# Nanobody design against a Bacteroidota phenylacetic acid degradation protein

Target, phenylacetic acid degradation protein (possibly one domain of it): MEDRLKRLEQILKKDRFANHNEIRLVSVGIGTAVAEMPVSEKHLNGVNIIQGGALFTLADFAFAAASNSHGRIAVATQANITFFKGISSGKLTAVAKELNSGKTLSHYSVDIVDEKGVKIAYFTGAAFLKGEY

Starting nanobody, numbered sequentially along the chain: QVQLVESGGGVVQAGGSLRLSCAASGSISGINSMAWYRQAPGNVRRLVAAIKSKGGKTNYEDSVRGRFTISRDNAENTVSLQMNSLKPEDTAIYYCNVYASDWPPNEIYFSWGQGTQVTVSS

Backbone model:
């Protein structure tokens, strides 16, 4: 298990799109993960609030970490995001949690919160479970 | 507004024991779980053990199962980690973690302590 988590962390560190957005993995648990992203000028839309795609990218990154944390390859099959609040600065935290894990399908939620714990967005994802990696 | 204070780290020989403690303070309601994570050099923080507030259900990473015991004191919002049969690979910075949300779920608190070093020599 530790060797597989090390490989997962190395793969995630090489995510060029996440790195461009300054997304970093903070922690990985058992079906859980936490990622962070600072909000700067490059993340803002034309009305100077966070771009929805940046929020999606952060949530998807945390979802990938959590869904692959069991040592099985998890491939995303569905994702949905709901936006609650716009922000223009600060640091966002994405907290991914396993909702359910069956034999071949698993489901996760990701809460994106600001530094005060206020909900910014809510993401759900489904992953198809393949063999071990 | 949550502060976590870890204690109990130190240097110990392989086969020895340590007990980590963490107190949560501040304006926190609805603590859902408390946990210990550890971080070795070059790694992210990895879950060691977690305990839920309701029911007291525990969850352990495979490499520590049977050796480590997580427990909590509901009255003090304190979580402890008893670490027995310590091995050199247990060497890491250990972090206390709190997950809390209020009801209805308007805010989520996911907080870390400052970390306490555990070093296991052979």
């Amino acid at each position: 298990m530790e060797d597989r988590l090390k490989r997962l962390e190395q793969i995630l560190k090489k995510d060029r799109f996440a790195n461009h957005n300054e997304i970093r993995l903070v922690s990985v648990g058992i079906g859980t993960a936490v990622a962070e992203m600072p909000v700067s000028e490059k993340h803002l839309n034309g009305v100077n609030i966070i771009q929805g795609g940046a929020l999606f990218t952060l949530a998807d990154f945390a979802f990938a970490a959590a869904s692959n944390s069991h040592g099985r390859i998890a491939v995303a099959t569905q994702a949905n995001i709901t936006f609650f609040k716009g922000i223009s600065s600060g640091k966002l935290t994405a907290v991914a949690k396993e909702l359910n894990s069956g034999k071949t399908l698993s489901h996760y939620s990701v809460d994106i919160v600001d530094e005060k714990g206020v909900k910014i967005a809510y993401f759900t994802g489904a992953a198809f479970l393949k063999g071990e990696y | 507004q949550v502060q976590l204070v870890e204690s109990g780290g130190g240097v110990v020989q392989a086969g020895g024991s340590l007990r980590l403690s963490c107190a949560a303070s501040g304006s926190i309601s609805g603590i859902n779980s408390m946990a210990w994570y550890r971080q070795a050099p070059g790694n992210v923080r990895r879950l060691v053990a977690a305990i839920k507030s309701k029911g007291g259900k525990t969850n352990y990473e495979d490499s520590v199962r049977g050796r480590f015991t997580i427990s909590r004191d509901n009255a003090e919002n304190t979580v402890s980690l008893q670490m027995n049969s310590l091995k050199p690979e247990d060497t890491a910075i250990y972090y206390c973690n709190v997950y809390a949300s209020d009801w209805p779920p308007n805010e989520i608190y996911f907080s870390w302590g400052q970390g306490t070093q555990v070093t296991v020599s052979s």

None of these binders has been made or assayed, so all structures and binding effects are predictions.

## 1. Phe110Leu

Phe110Leu, in the binder's CDR3, improves predicted binding. Phenylalanine lies against Val34 and Val95 on the target's strands, whereas leucine touches only Val34. Since a contact is lost, the benefit may come from a smaller hydrophobic side chain fitting more comfortably. This design becomes the current lead.

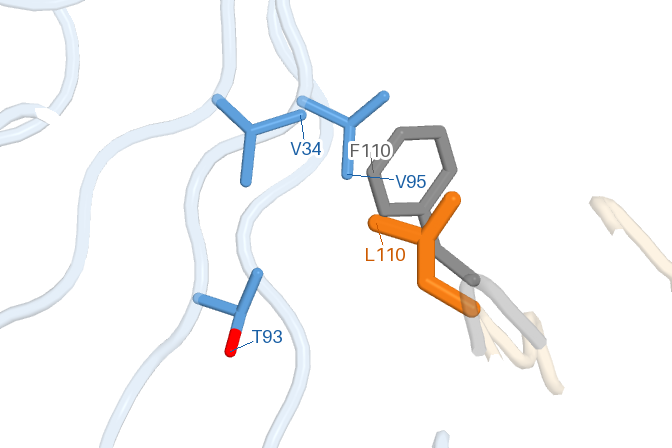
Phe110Leu beside target Val34, Thr93 and Val95, with the old side chain in gray, the new one in orange and target residues in blue. The close-ups each come from a single predicted structure, whose polar contacts are dashed; the text follows the consensus of the predictions, so the two can differ.

## 2. Asn106Tyr

Predicted binding is reduced by Asn106Tyr in CDR3. Asparagine only grazes target Gly117, Val118 and Lys119, while tyrosine rests on target Asp111 in a shifted pose. Binder Arg46 gains contacts, but binder Tyr99 loses its hydrogen bond to target Lys97, and binder Glu61 approaches the similarly charged target Asp3. Accommodating the ring seems to cost more than it returns, and Asn106 stays.

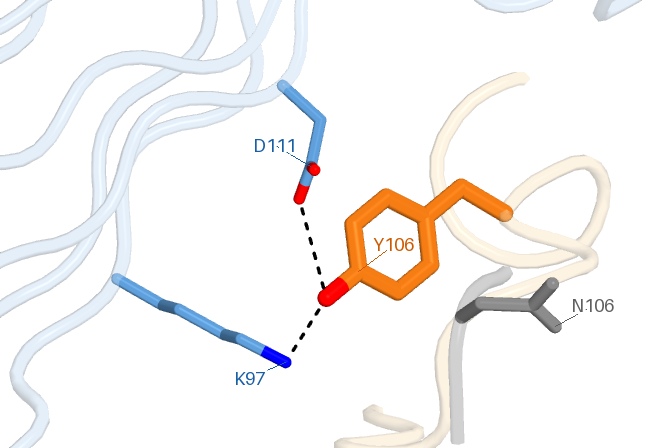
Asn106Tyr near target Lys97 and Asp111, with the old binder overlaid on the new pose.

## 3. Tyr109Gly

With Tyr109Gly in CDR3, predicted binding is greatly reduced. Tyrosine leans on Gly117 in a target loop, and the glycine variant has no reliable docking position. Glycine's flexibility may loosen the backbone beside binder Ile108, which makes several target contacts. The substitution is dropped.

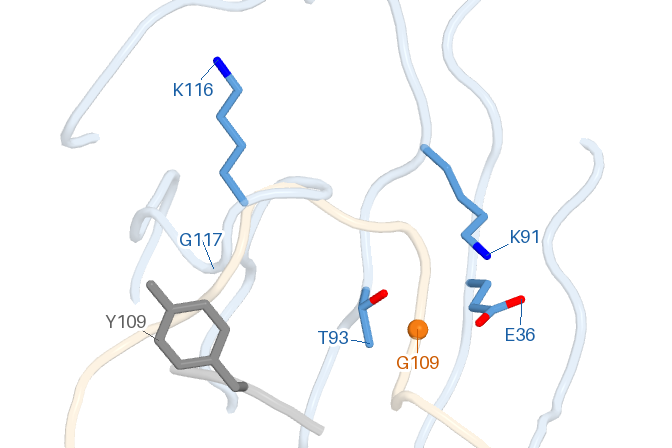
Tyr109Gly placed on the earlier pose, near target Thr93, Lys116 and Gly117.

## 4. Tyr109Pro

Tyr109Pro also sharply reduces predicted binding. The tyrosine that met target Gly117 is gone, and no convincing complex emerges. Proline restricts backbone angles and lacks an amide hydrogen, so it may distort this stretch of CDR3. The current lead is retained.

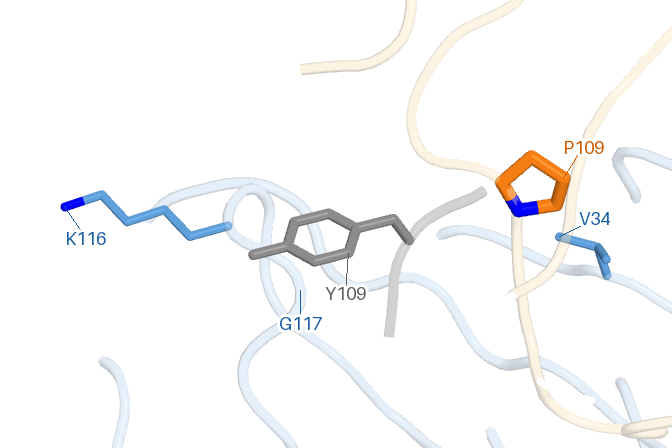
Tyr109Pro placed on the earlier pose, near target Val34, Lys116 and Gly117.

## 5. Pro105Val

The CDR3 substitution Pro105Val leaves predicted binding much reduced. Proline merely brushes target Lys119, yet with valine the binder cannot be placed with confidence. So faint a contact hardly explains the loss; more plausibly, proline helps shape the loop. Pro105 is kept.

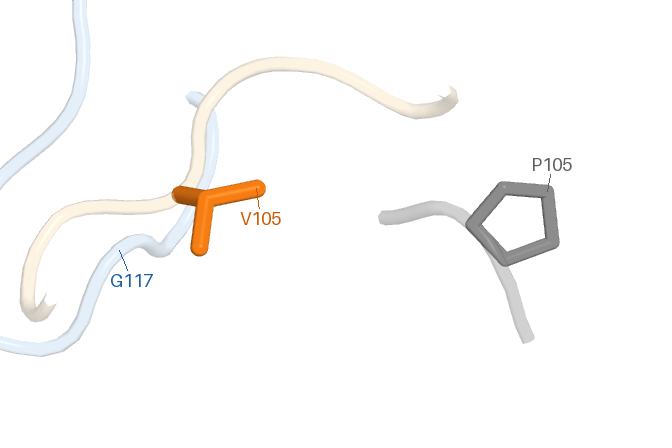
Pro105Val placed on the earlier pose, near target Gly117.

## 6. Glu107Ser

Predicted binding is essentially unchanged by Glu107Ser in CDR3. Glutamate lies along target Gly117 and Val118, which the shorter serine only skims. Neither the negative charge nor close packing appears essential here. With nothing gained, the current lead keeps Glu107.

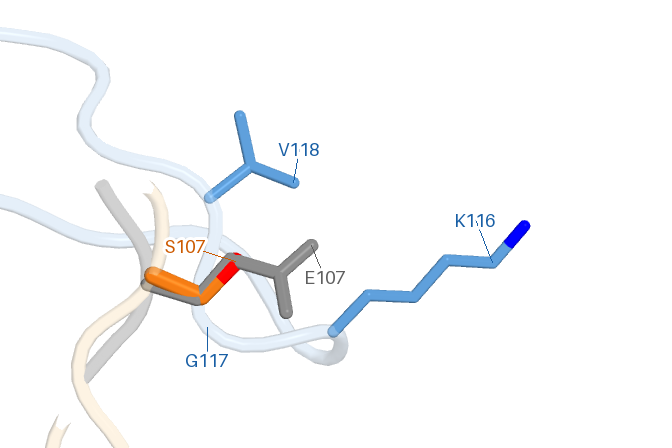
Glu107Ser beside target Lys116, Gly117 and Val118.

## 7. Tyr99Phe

Tyr99Phe in CDR3 reduces predicted binding. Tyrosine packs against target Val95 and Lys97 and forms a hydrogen bond with the lysine. Phenylalanine, lacking only the hydroxyl, holds no lasting contact. The pose moves, and despite some new packing elsewhere, binder Tyr37 leaves target Ser27 and binder Glu107 leaves the target loop. The hydroxyl probably helps fix the binder's position, and Tyr99 remains.

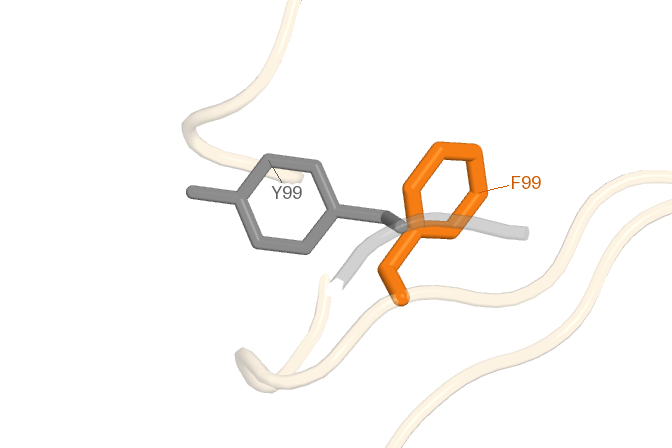
Tyr99Phe with the old binder overlaid on the new pose and no target residue near enough to show.

## 8. Glu107Pro

A large reduction in predicted binding follows Glu107Pro. Glutamate contacts target Gly117 and Val118, but the proline variant finds no dependable pose. Because serine is tolerated, losing the glutamate is unlikely to be the cause. Proline may instead bend the backbone just before binder Ile108, whose main chain hydrogen-bonds to target Gly117. The design is set aside.

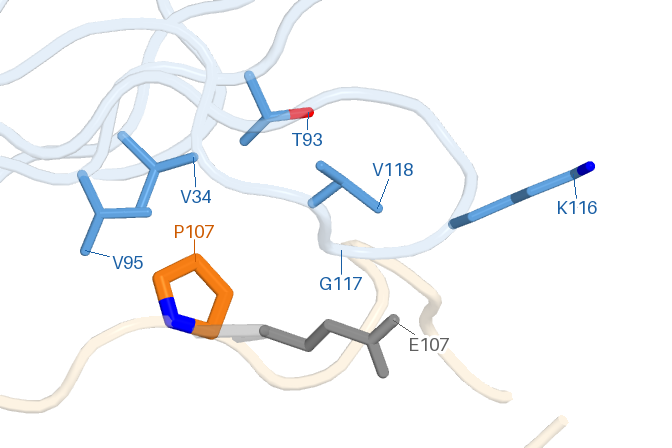
Glu107Pro placed on the earlier pose, with target residues including Lys116, Gly117 and Val118.

## 9. Tyr109Arg

Tyr109Arg greatly improves predicted binding. Arginine gives up tyrosine's packing on target Gly117 and makes no persistent contact of its own, and a backbone hydrogen bond from binder Gly42 to target Lys13 also disappears. The contacts therefore do not explain the gain. Unlike glycine or proline, arginine may preserve the backbone's shape while putting a soluble side chain in place of the ring. This design is now the current lead, carrying Arg109 and Leu110.

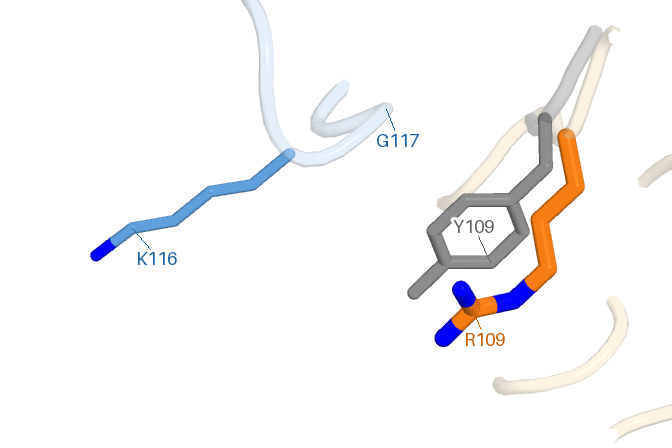
Tyr109Arg near target Lys116 and Gly117.

## 10. Glu107Arg

Glu107Arg leaves predicted binding about the same. Arginine packs against target Gly117 and Val118 just as glutamate does. Tolerance of a charge reversal suggests that no particular charge pairing matters at this position. The substitution is not carried forward.

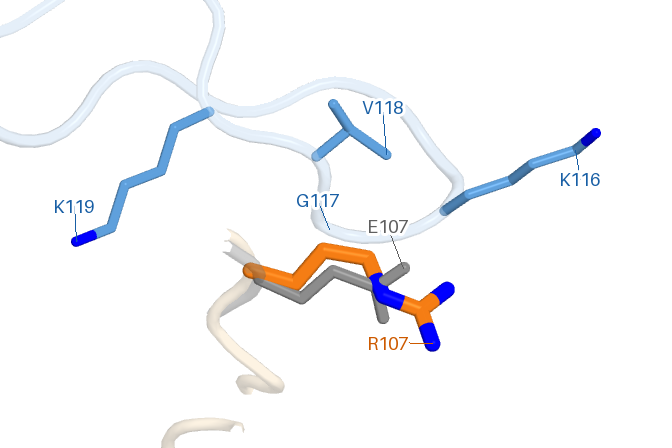
Glu107Arg beside target Lys116, Gly117, Val118 and Lys119.

## 11. Pro105Arg

With Pro105Arg, predicted binding is reduced. Neither residue has a stable target contact. Next door, however, binder Asn106 trades its main-chain hydrogen bond with target Lys119 for simple packing. Binder Arg46 also loses its salt bridge to target Asp3, although the Gly42 bond to target Lys13 returns. As with valine, the likely cost is altered loop geometry, and proline stays.

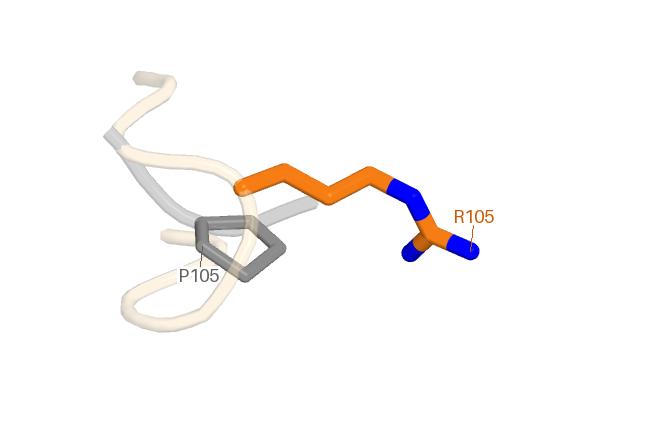
Pro105Arg, with no target residue near enough to show.

## 12. Tyr99Lys

Predicted binding is strongly reduced by Tyr99Lys. The variant has no trustworthy pose to replace the one in which tyrosine meets target Val95 and hydrogen-bonds to Lys97. Lysine lacks both ring and hydroxyl, and its positive charge may repel target Lys97. The current lead stands.

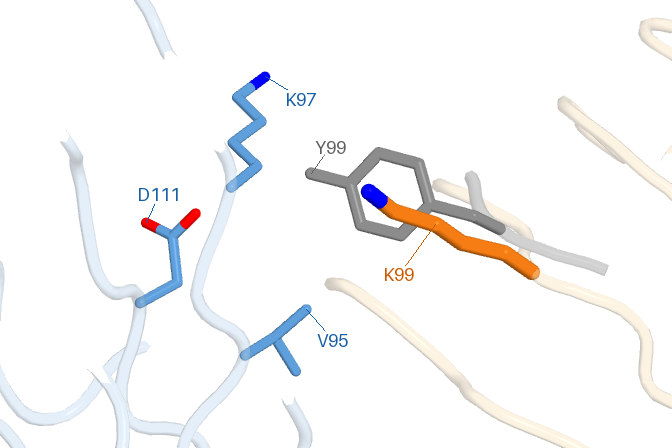
Tyr99Lys near target Val95, Lys97 and Asp111.

## 13. Glu107Leu

Glu107Leu reduces predicted binding severely. Glutamate's contacts with target Gly117 and Val118 give way to an uncertain pose, so there are no new contacts to explain the result. Since serine and arginine are accepted, the position may need a polar side chain, with a hydrophobic one favoring another loop arrangement. Glu107 is retained.

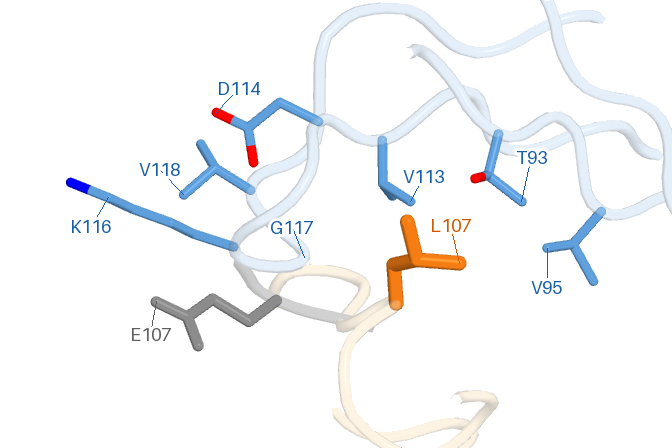
Glu107Leu placed on the earlier pose, with target residues including Val113, Gly117 and Val118.

## 14. Leu110Gln

For Leu110Gln, predicted binding is much reduced. Leucine sits against target Val34, while the glutamine variant does not settle into a credible complex. Glutamine is similar in size, but valine's side chain offers its amide no hydrogen-bond partner. This spot appears to need a nonpolar residue, and Leu110 is kept.

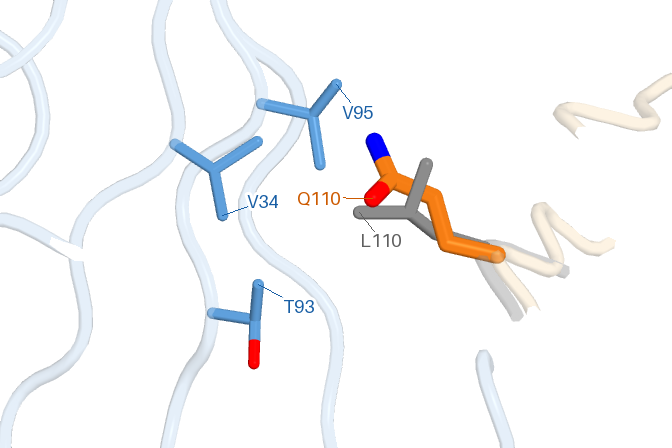
Leu110Gln near target Val34, Thr93 and Val95.

## 15. Tyr99Val

Tyr99Val brings a steep reduction in predicted binding. The short valine maintains none of tyrosine's contacts with target Val95 and Lys97. Binder Leu110 now reaches Val95, but binder Ile108 loses target Val113. Taken with the phenylalanine and lysine variants, this suggests that both tyrosine's ring and its hydroxyl matter. The substitution is discarded.

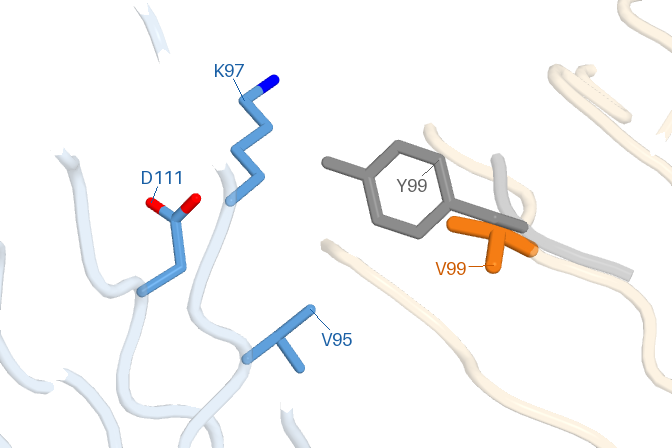
Tyr99Val near target Val95, Lys97 and Asp111.

## 16. Ile108Leu

Predicted binding is greatly reduced by Ile108Leu in CDR3. Both isomers contact target Asp111 and Val113 and keep the main-chain hydrogen bond to Gly117, but leucine touches Val95 in place of Lys119. Binder Ser101 gains a hydrogen bond to target Lys119, while binder Glu107 loses target Val118 and binder Arg46 loses its salt bridge to Asp3. These changes seem modest for so large an effect, though isoleucine's branching near the backbone may fit the site better. Ile108 stays.

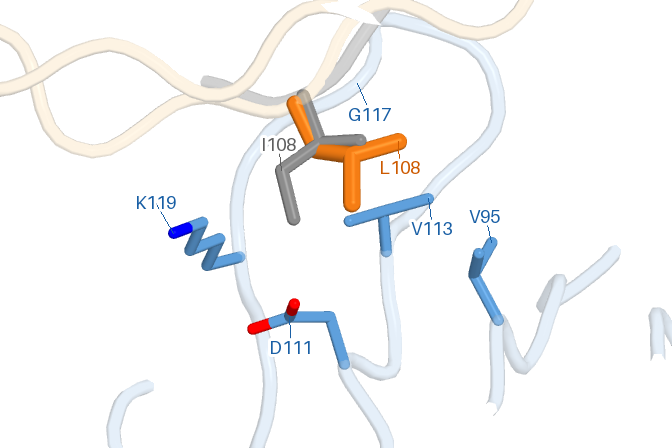
Ile108Leu among target Val95, Asp111, Val113, Gly117 and Lys119.

## Final design and what the target favors

The best design is design 9, which combines Phe110Leu and Tyr109Arg. Its predicted binding is greatly improved over the start, and its interface is modelled with confidence.

Final nanobody: QVQLVESGGGVVQAGGSLRLSCAASGSISGINSMAWYRQAPGNVRRLVAAIKSKGGKTNYEDSVRGRFTISRDNAENTVSLQMNSLKPEDTAIYYCNVYASDWPPNEIRLSWGQGTQVTVSS

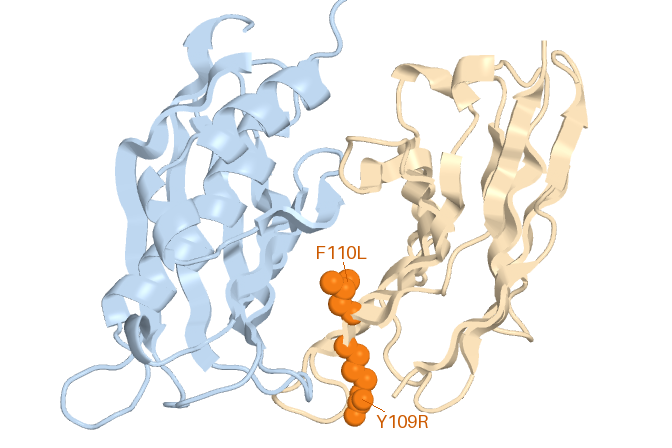
The final complex, with the target in pale blue, the binder in pale orange and the substituted side chains as orange spheres.

In the model, the binder's framework carries one part of the interface. Its Arg45 and Leu47 form main-chain hydrogen bonds with the target strand at Val26 and Val28, and its Tyr37, Val44 and Trp112 pack around target Ser27. Binder Arg46 forms salt bridges with target Asp3 and Glu9. None of these positions is varied, so their side-chain preferences remain untested.

CDR3 carries the other part. The predictions favor tyrosine at binder position 99 against target Val95 and Lys97, isoleucine at 108 against Asp111, Val113 and Lys119, and a compact hydrophobic leucine at 110 against Val34. Binder Asn106 and Ile108 hold the target loop through main-chain hydrogen bonds to Lys119 and Gly117, while binder Asp102 pairs with the charge of Lys119.

Around these anchors, the predictions favor proline at 105, a polar residue of either charge or none at 107, and arginine at 109, even though 105 and 109 make no lasting target contact. They disfavor glycine or proline at 109, proline or leucine at 107, tyrosine at 106 and glutamine at 110. Even the conservative substitutions Tyr99Phe and Ile108Leu are best avoided, since both reduce predicted binding.